Q: The target is a ketosteroid isomerase-related protein from Mucilaginibacter, and the binder is a nanobody.

Target: MTTKEIVQQVIDAFDNNDVEKILSFFADDVKWTMKGSSVTFMNGKNEVEQFLGGMEDVKMVSSTKEHIIVEGNTVAVDGLVQCKDKNGKDMAMYYADIYELENDKVKKVTSYIVDKKE

Starting design: QVQLVESGGGLVQPGGSLRLSCAASGFDFSTSAMNWVRQPPGKGLEWVSGIRGKGSRPTYADSVEGRFTIIRDNDKKMVYLQMTSLKTEDTAVYYCARYELSPGRGPYLHEGQGTQVTVSS

Predicted complex (target, then binder):
Amino acid sequence: MTTKEIVQQVIDAFDNNDVEKILSFFADDVKWTMKGSSVTFMNGKNEVEQFLGGMEDVKMVSSTKEHIIVEGNTVAVDGLVQCKDKNGKDMAMYYADIYELENDKVKKVTSYIVDKKE
Amino acid sequence: QVQLVESGGGLVQPGGSLRLSCAASGFDFSTSAMNWVRQPPGKGLEWVSGIRGKGSRPTYADSVEGRFTIIRDNDKKMVYLQMTSLKTEDTAVYYCARYELSPGRGPYLHEGQGTQVTVSS
Repeated sequence: MTTKEIVQQVIDAFDNNDVEKILSFFADDVKWTMKGSSVTFMNGKNEVEQFLGGMEDVKMVSSTKEHIIVEGNTVAVDGLVQCKDKNGKDMAMYYADIYELENDKVKKVTSYIVDKKE
Repeated sequence: QVQLVESGGGLVQPGGSLRLSCAASGFDFSTSAMNWVRQPPGKGLEWVSGIRGKGSRPTYADSVEGRFTIIRDNDKKMVYLQMTSLKTEDTAVYYCARYELSPGRGPYLHEGQGTQVTVSS
């Protein structure tokens, strides 16, 4: 599979909230940095698994992919995510995710997240 | 009002054991993922272990796997961390924490004072 195809499958697994499939594409020593009003670091597949499992209370409504940009083993994806929080309240976020692959596994993710207000 | 109250810390020698407790109230505990995070002296928070409300598979940081066990009791609204084979690098303030999915914020939300664990000869 190409780098683009791998990341497209990861994105599809996120859209389906398929935690096991998402993790199958991640390296054991993956690092995920989430940047918004604060910065959060997740180190290793086990921490990512705990985070993804915690999202089971969030219902994904839709995800739009505005751009998918591939350069070597790096893929950048941006768009809009709409979901419902654990209380059923609608929320939306603009995102930009940068995936860096090594040996056909996601080795690093950098996410930029901005709340869509109004 | 959400409350998380940690206890069970103390001074212990390397190789020793401790069991930390977290009493939870003010939220739907049984459906919430619960975590232990720790803050070593002069450092930021680091994730230690987690357990989910659904599909109760516990998870651990590599540095503690095989030594620590996370346990939840939904009836008592308690989370525990059984620590064994303690090392000096385990010295930290330990907090129990919820995941709060809030875009632009970190996933760990702690409200308690924490409990000090000191592993020292």

How does this design sit?

A: It lies across a helical stretch of the target. Binder N35 and T59 hydrogen-bond to target Q50, while binder R52 and R57 form salt bridges with target E56 and E49, respectively. In the binder's CDR3 loop, Y99, L101, P103 and P107 cover a hydrophobic surface that includes target F51, M55, V58, M91 and M93. Numbering runs sequentially along each chain, without an antibody scheme. All structures and outcomes here are computed predictions, not laboratory measurements.

Q: With that design as the incumbent, what does R57K/P107N do?

A: The modelled interaction gets far weaker. Binder R57 pairs with target E49, and P107 rests against target T40 and F51. Losing proline's rigid, nonpolar ring may unsettle the loop, but the mutant cannot be placed reliably, and the two changes cannot be separated.

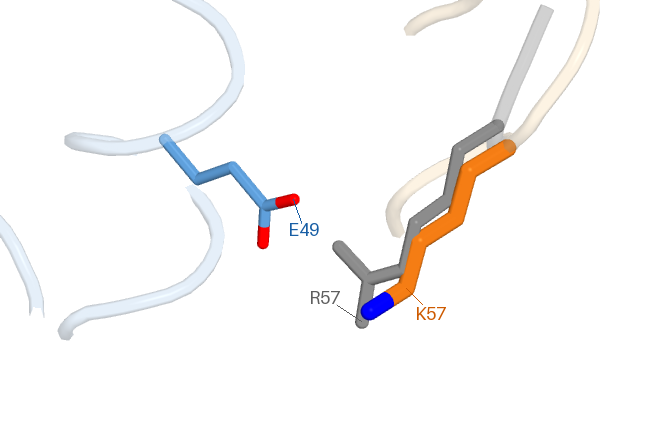
R57K is overlaid on the earlier pose near target E49, with the old side chain gray, the new one orange and the target blue. The close-ups each come from a single predicted structure, whose polar contacts are dashed; a bond that most other predictions lack is treated as absent in the text.

Q: What about P103E?

A: Predicted affinity increases, and this mutant becomes the incumbent. Proline's packing against target M91 and M93 gives way to a salt bridge with target K89, suggesting that an acid suits this edge of the hydrophobic patch. The binder also shifts: its R52 reaches target V19 and E20, and its I51 gains a backbone hydrogen bond to target Q50, while its N35 and Y99 lose hydrogen bonds.

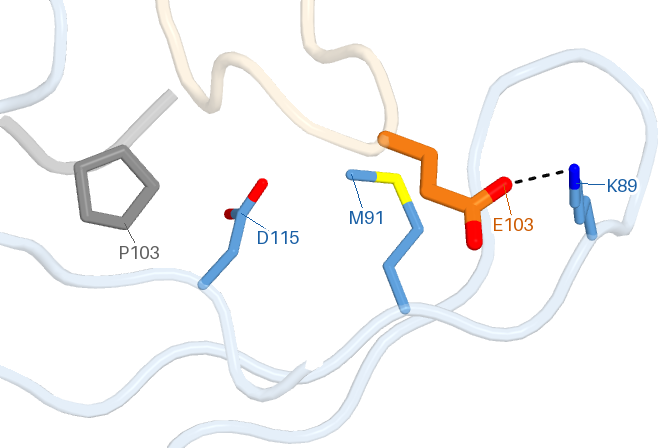
P103E is shown with target K89, M91 and D115.

Q: How does S56R/E103N compare?

A: The predicted effect is neutral, so the incumbent stays. Binder position 56 has no lasting contact either way. Asparagine trades the salt bridge with target K89 for a backbone hydrogen bond to target D115. In the shifted pose, binder R52 leaves target E20 and binder N35 regains target Q50, so gains may offset losses.

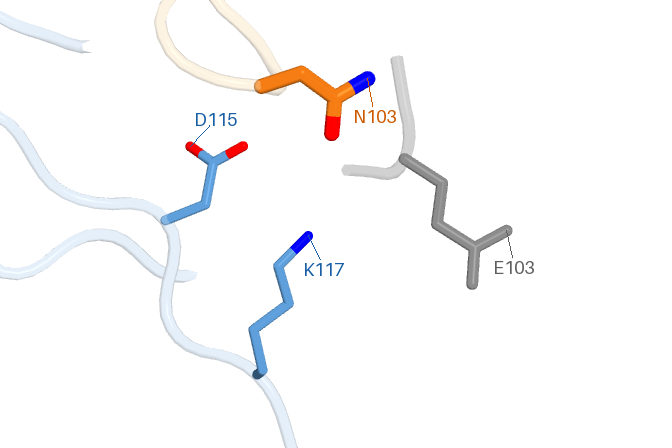
E103N appears with target D115 and K117.

Q: And S56N alone?

A: Predicted affinity is essentially unchanged. Binder R57 settles against target E49, but neither serine nor asparagine at 56 engages the target steadily, which probably explains the tolerance. The incumbent keeps serine.

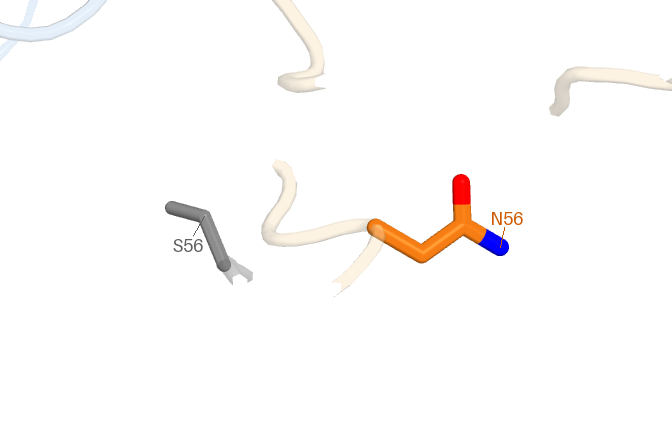
S56N is shown with no target residue near enough to draw.

Q: What happens with R52F/P107S?

A: This mutant is predicted to bind much more weakly. Binder R52 forms salt bridges with target E20, E49 and E56, while P107 lies against target M34, F51 and I113. Phenylalanine carries no charge, and serine offers little nonpolar surface. Either loss could matter, but there is no dependable pose to inspect.

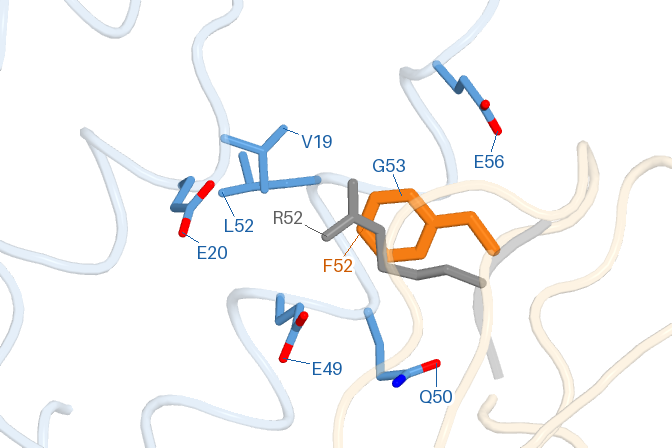
R52F is drawn among target V19, E20, E49, Q50, L52, G53 and E56.

Q: How does S102K/G106Y fare?

A: The predicted effect is negative. Binder position 102 only grazes target M91, before and after. Tyrosine at 106 replaces glycine's faint contacts with packing on target M34 and I113 and a hydrogen bond to the M34 backbone. However, binder R52, L101 and R105 lose contacts with target V19, M93 and S37, respectively. The added bulk or positive charge may cost more than the ring gains.

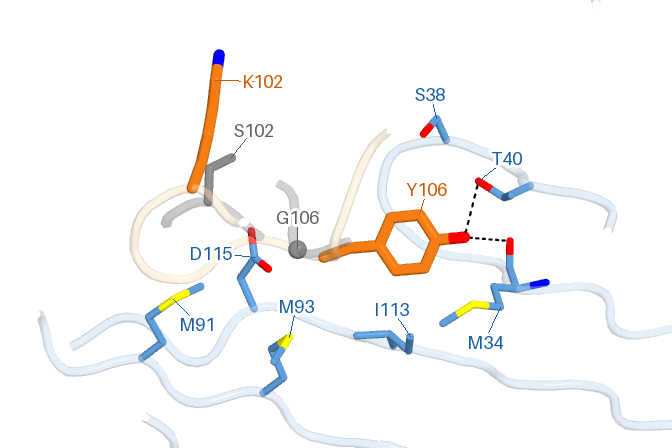
S102K/G106Y is shown with target M34, M91, M93, I113 and D115.

Q: What does F27L do?

A: The modelled interaction holds steady, and the change is not kept. Binder F27 only brushes target K86, and leucine makes no steady contact, so the ring seems to contribute little. Binder R105 loses a backbone hydrogen bond to target D115 without evident cost.

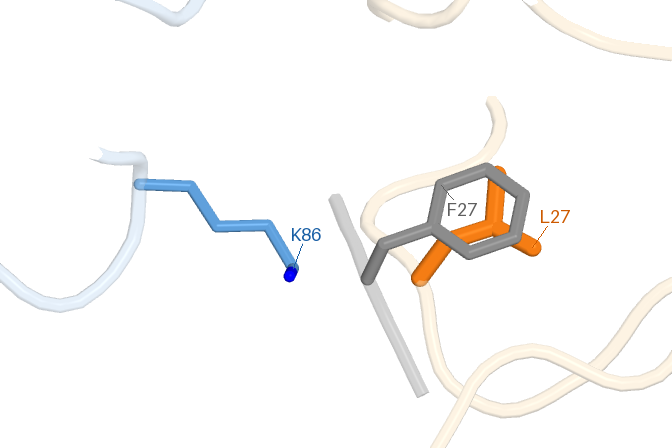
F27L appears with target K86.

Q: And an acid there, F27D?

A: Predicted affinity again stays level, leaving the incumbent in place. Aspartate finds no lasting partner. Binder D28 gains packing on target K86 and binder T31 a hydrogen bond to target D57, while binder R98 loses its salt bridge to that same aspartate. The rearrangements appear to balance.

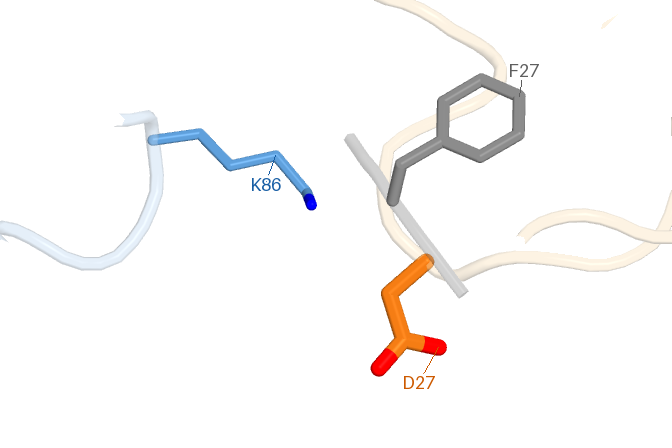
F27D appears with target K86.

Q: What comes of N35S/Y99S?

A: Predicted affinity decreases sharply. Binder N35 has only a glancing contact with target Q50, whereas Y99 presses against target Q50 and F51. Removing the aromatic ring is a plausible cause, although the changes come together and the mutant's placement is uncertain.

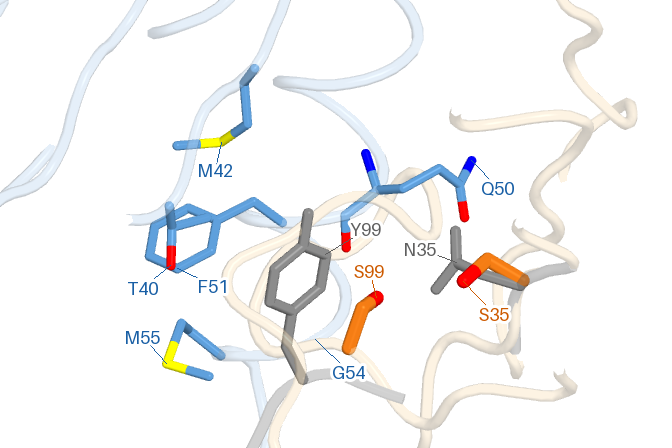
N35S/Y99S is overlaid on the earlier pose near target T40, M42, Q50, F51, G54 and M55.

Q: What about G104N/P107E?

A: The predicted effect is strongly negative, and no trustworthy pose emerges. In the incumbent, G104 makes a backbone hydrogen bond to target D115, and P107 meets target M34, F51 and I113. A charge probably suits that nonpolar surface poorly, and replacing both glycine and proline could reshape the loop.

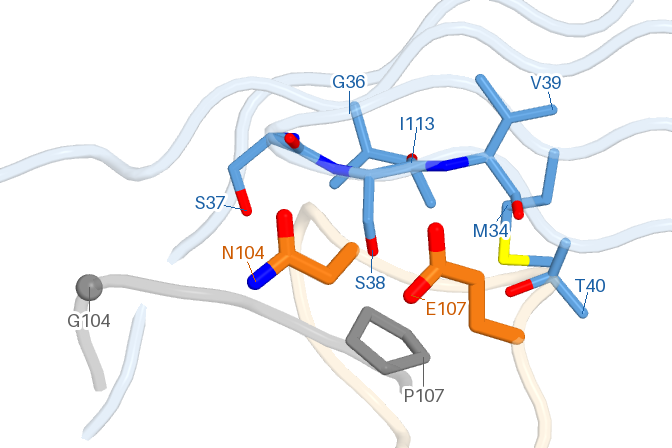
G104N/P107E is overlaid on the earlier pose near target M34, S37, S38, T40 and I113.

Q: How does I51H compare?

A: It is predicted to bind about as tightly, so isoleucine stays. Both residues hydrogen-bond to target Q50 through their backbone, which may be why the side chain matters little here. Binder R52 and R105 lose contacts with target V19 and S37 without an apparent penalty.

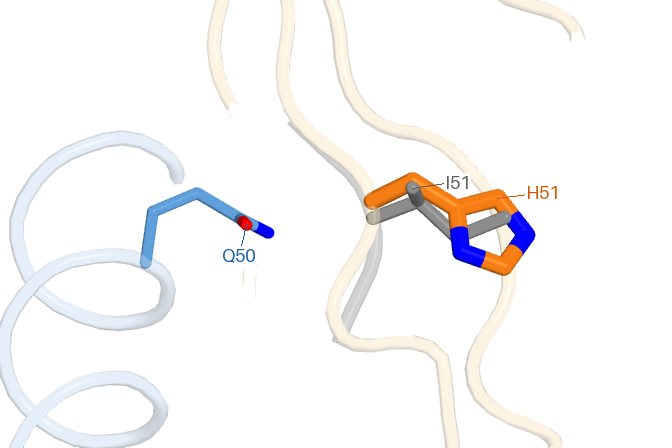
I51H is shown with target Q50.

Q: What does R57K/S102E do?

A: The modelled interaction gets stronger, and both changes enter the incumbent. Lysine at 57 only skims target E49, as arginine does before the change. At 102, serine's marginal contacts give way to glutamate packing against target K86. That lysine also gains a salt bridge with binder E100 and a backbone hydrogen bond with binder L101, though binder R98 loses target D57. The contacts point toward S102E, but neither change is isolated.

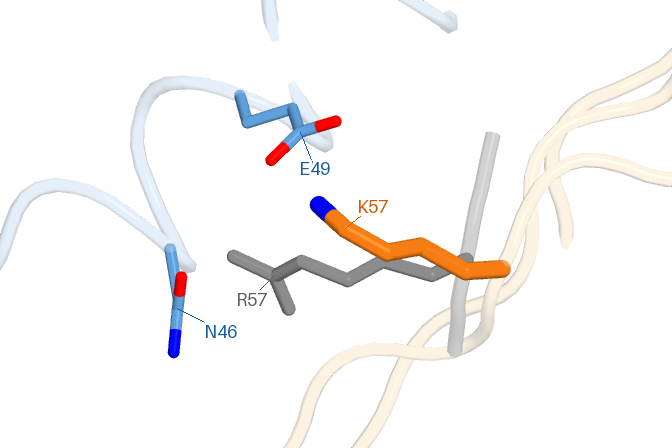
R57K is drawn with target N46 and E49.

Q: And G55N/K57R?

A: This mutant is predicted to bind more tightly and takes over as incumbent. Asparagine at 55 just reaches target E20, where glycine has no steady contact. The restored R57 now lies along target E49, forms a salt bridge with it and makes a backbone hydrogen bond to target Q50. Binder G50 and R52 add backbone bonds to the same glutamine. The pair seems to seat this part of the binder more closely against the helix.

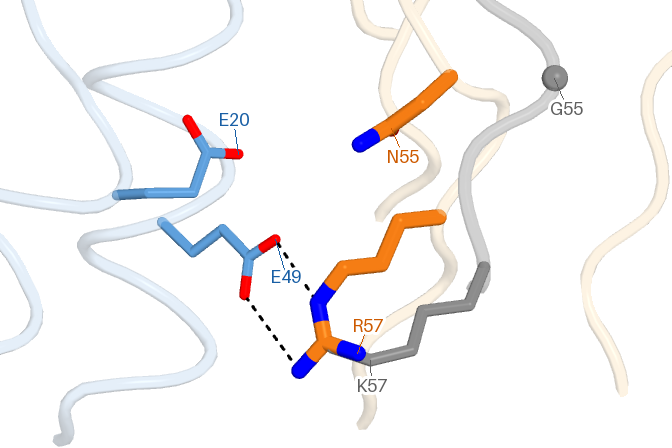
G55N/K57R is shown with target E20 and E49.

Q: What happens with I51T/R52Y?

A: Predicted affinity decreases. Threonine at 51 loses the backbone bond to target Q50. Tyrosine at 52 still covers target V19 and E49 and hydrogen-bonds to target E56, but arginine's salt bridges are gone. Extra packing appears not to make up for the lost charge pairing and backbone bonds.

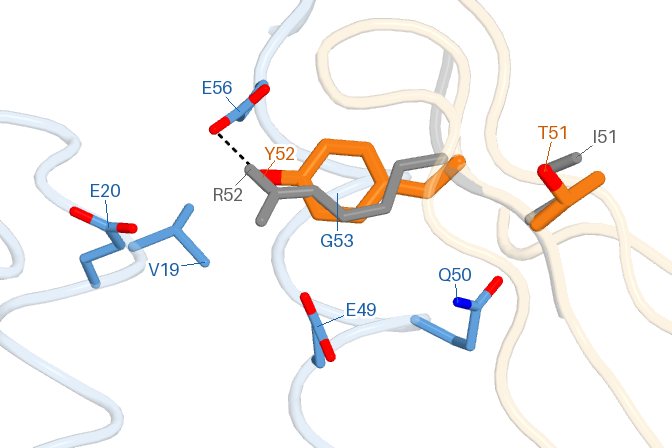
I51T/R52Y appears among target V19, E20, E49, Q50, G53 and E56.

Q: How does Y99I/G106H fare?

A: The modelled interaction gets much weaker. Isoleucine at 99 keeps tyrosine's contact with target F51, exchanges target T40 for G54 and adds a backbone bond to target K86. Histidine at 106 reaches target I113, where glycine only grazes target M91 and M93. Farther away, binder G50, R52 and R57 lose their backbone bonds to target Q50, suggesting that the altered loop disturbs the fit against the helix.

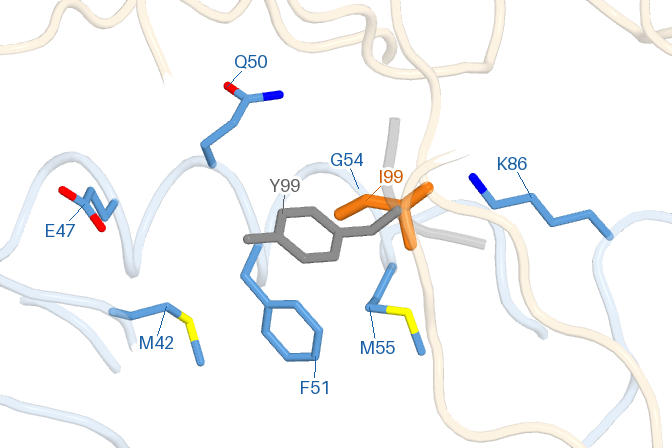
Y99I is shown with target M42, E47, Q50, F51, G54, M55 and K86.

Q: What about L101F?

A: Its predicted effect is negative. Leucine fits against target V58, M91 and M93 and shares a backbone hydrogen bond with target K86. Phenylalanine picks up target M55 but loses M93 and that bond, while binder E100 and E103 lose contacts with target K86, D85 and M91. Although still hydrophobic, the ring may be too bulky to let its neighbours settle.

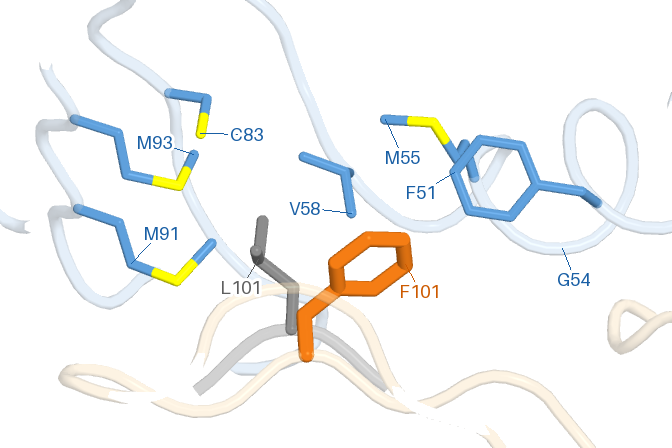
L101F is drawn with target F51, G54, M55, V58, C83, M91 and M93.

Q: And L101M/E102F?

A: There is a large decrease in predicted affinity. Methionine at 101 leaves leucine's partners for target F51 and M55. Phenylalanine at 102 rests on target M91, giving up the salt bridge that the incumbent's E102 makes with target K86. Backbone bonds to target Q50 also disappear. Both the altered shape and the missing charge could contribute.

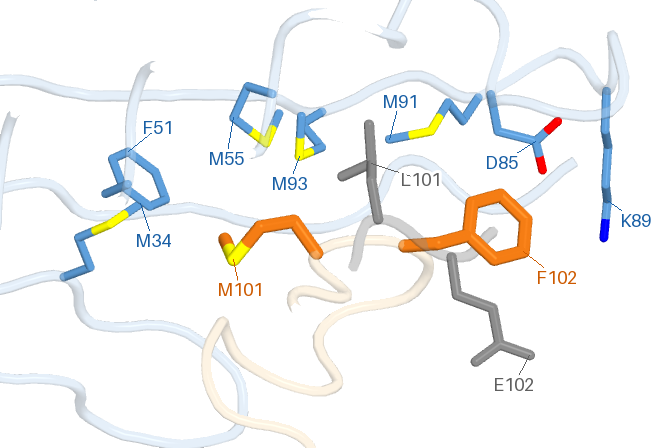
L101M/E102F appears with target M34, F51, M55, D85, K89, M91 and M93.

Q: What does R52S do?

A: The mutant is predicted to bind far more weakly. Arginine spans target E20, E49 and E56, whereas serine scarcely reaches target Q50. Binder G50 and R57 also lose backbone bonds to that glutamine. This single change suggests that the long, positive side chain both matches the acidic patch and holds the neighbouring backbone in place.

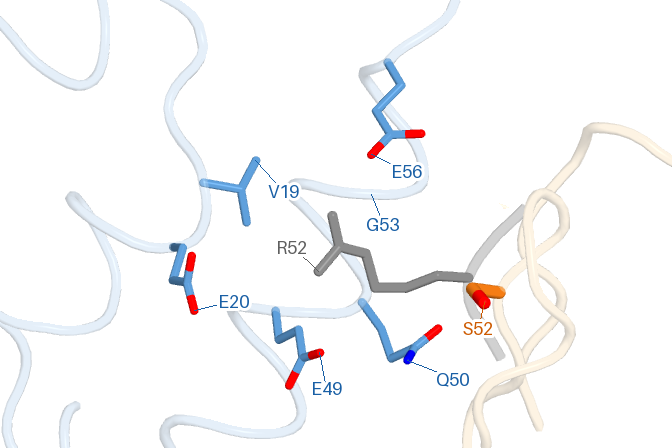
R52S is shown among target V19, E20, E49, Q50, G53 and E56.

Q: Which design comes out best overall?

A: The incumbent carrying G55N/S102E/P103E, with position 57 back at its original arginine. It is predicted to bind far more tightly than the start, and its interface is modelled with confidence.

Final design: QVQLVESGGGLVQPGGSLRLSCAASGFDFSTSAMNWVRQPPGKGLEWVSGIRGKNSRPTYADSVEGRFTIIRDNDKKMVYLQMTSLKTEDTAVYYCARYELEEGRGPYLHEGQGTQVTVSS

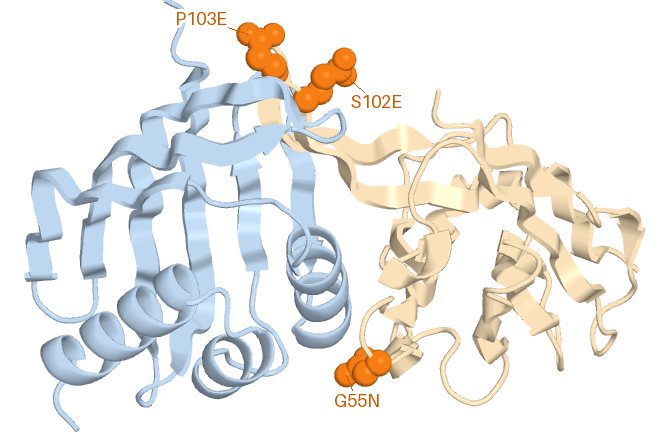
The final complex shows the target in pale blue and the binder in pale orange, with side chains that differ from the start as orange spheres.

Q: So what does this target want from a binder?

A: The predictions favor matching charges on either side of a hydrophobic centre. On one side, binder R52 meets target E20, E49 and E56, supported by binder R57 and by backbone hydrogen bonds to target Q50. On the other, binder E100 and E102 pair with target K86, and binder E103 with target K89, although asparagine at 103 is tolerated alongside S56R. Between them, the favored binder residues are aromatic Y99 against target F51, aliphatic L101 against target V58, M91 and M93, and compact P107 against target M34 and I113.

Binder positions 27 and 56 tolerate the changes tried, as does 51 with histidine. The clearest things to avoid are a small, neutral residue at 52 and phenylalanine at 101. Replacing Y99 or P107, or enlarging G106, also accompanies weaker predicted binding, though that evidence comes only from paired changes. The predictions favor preserving the charge pairs and backbone bonds over adding packing at their expense.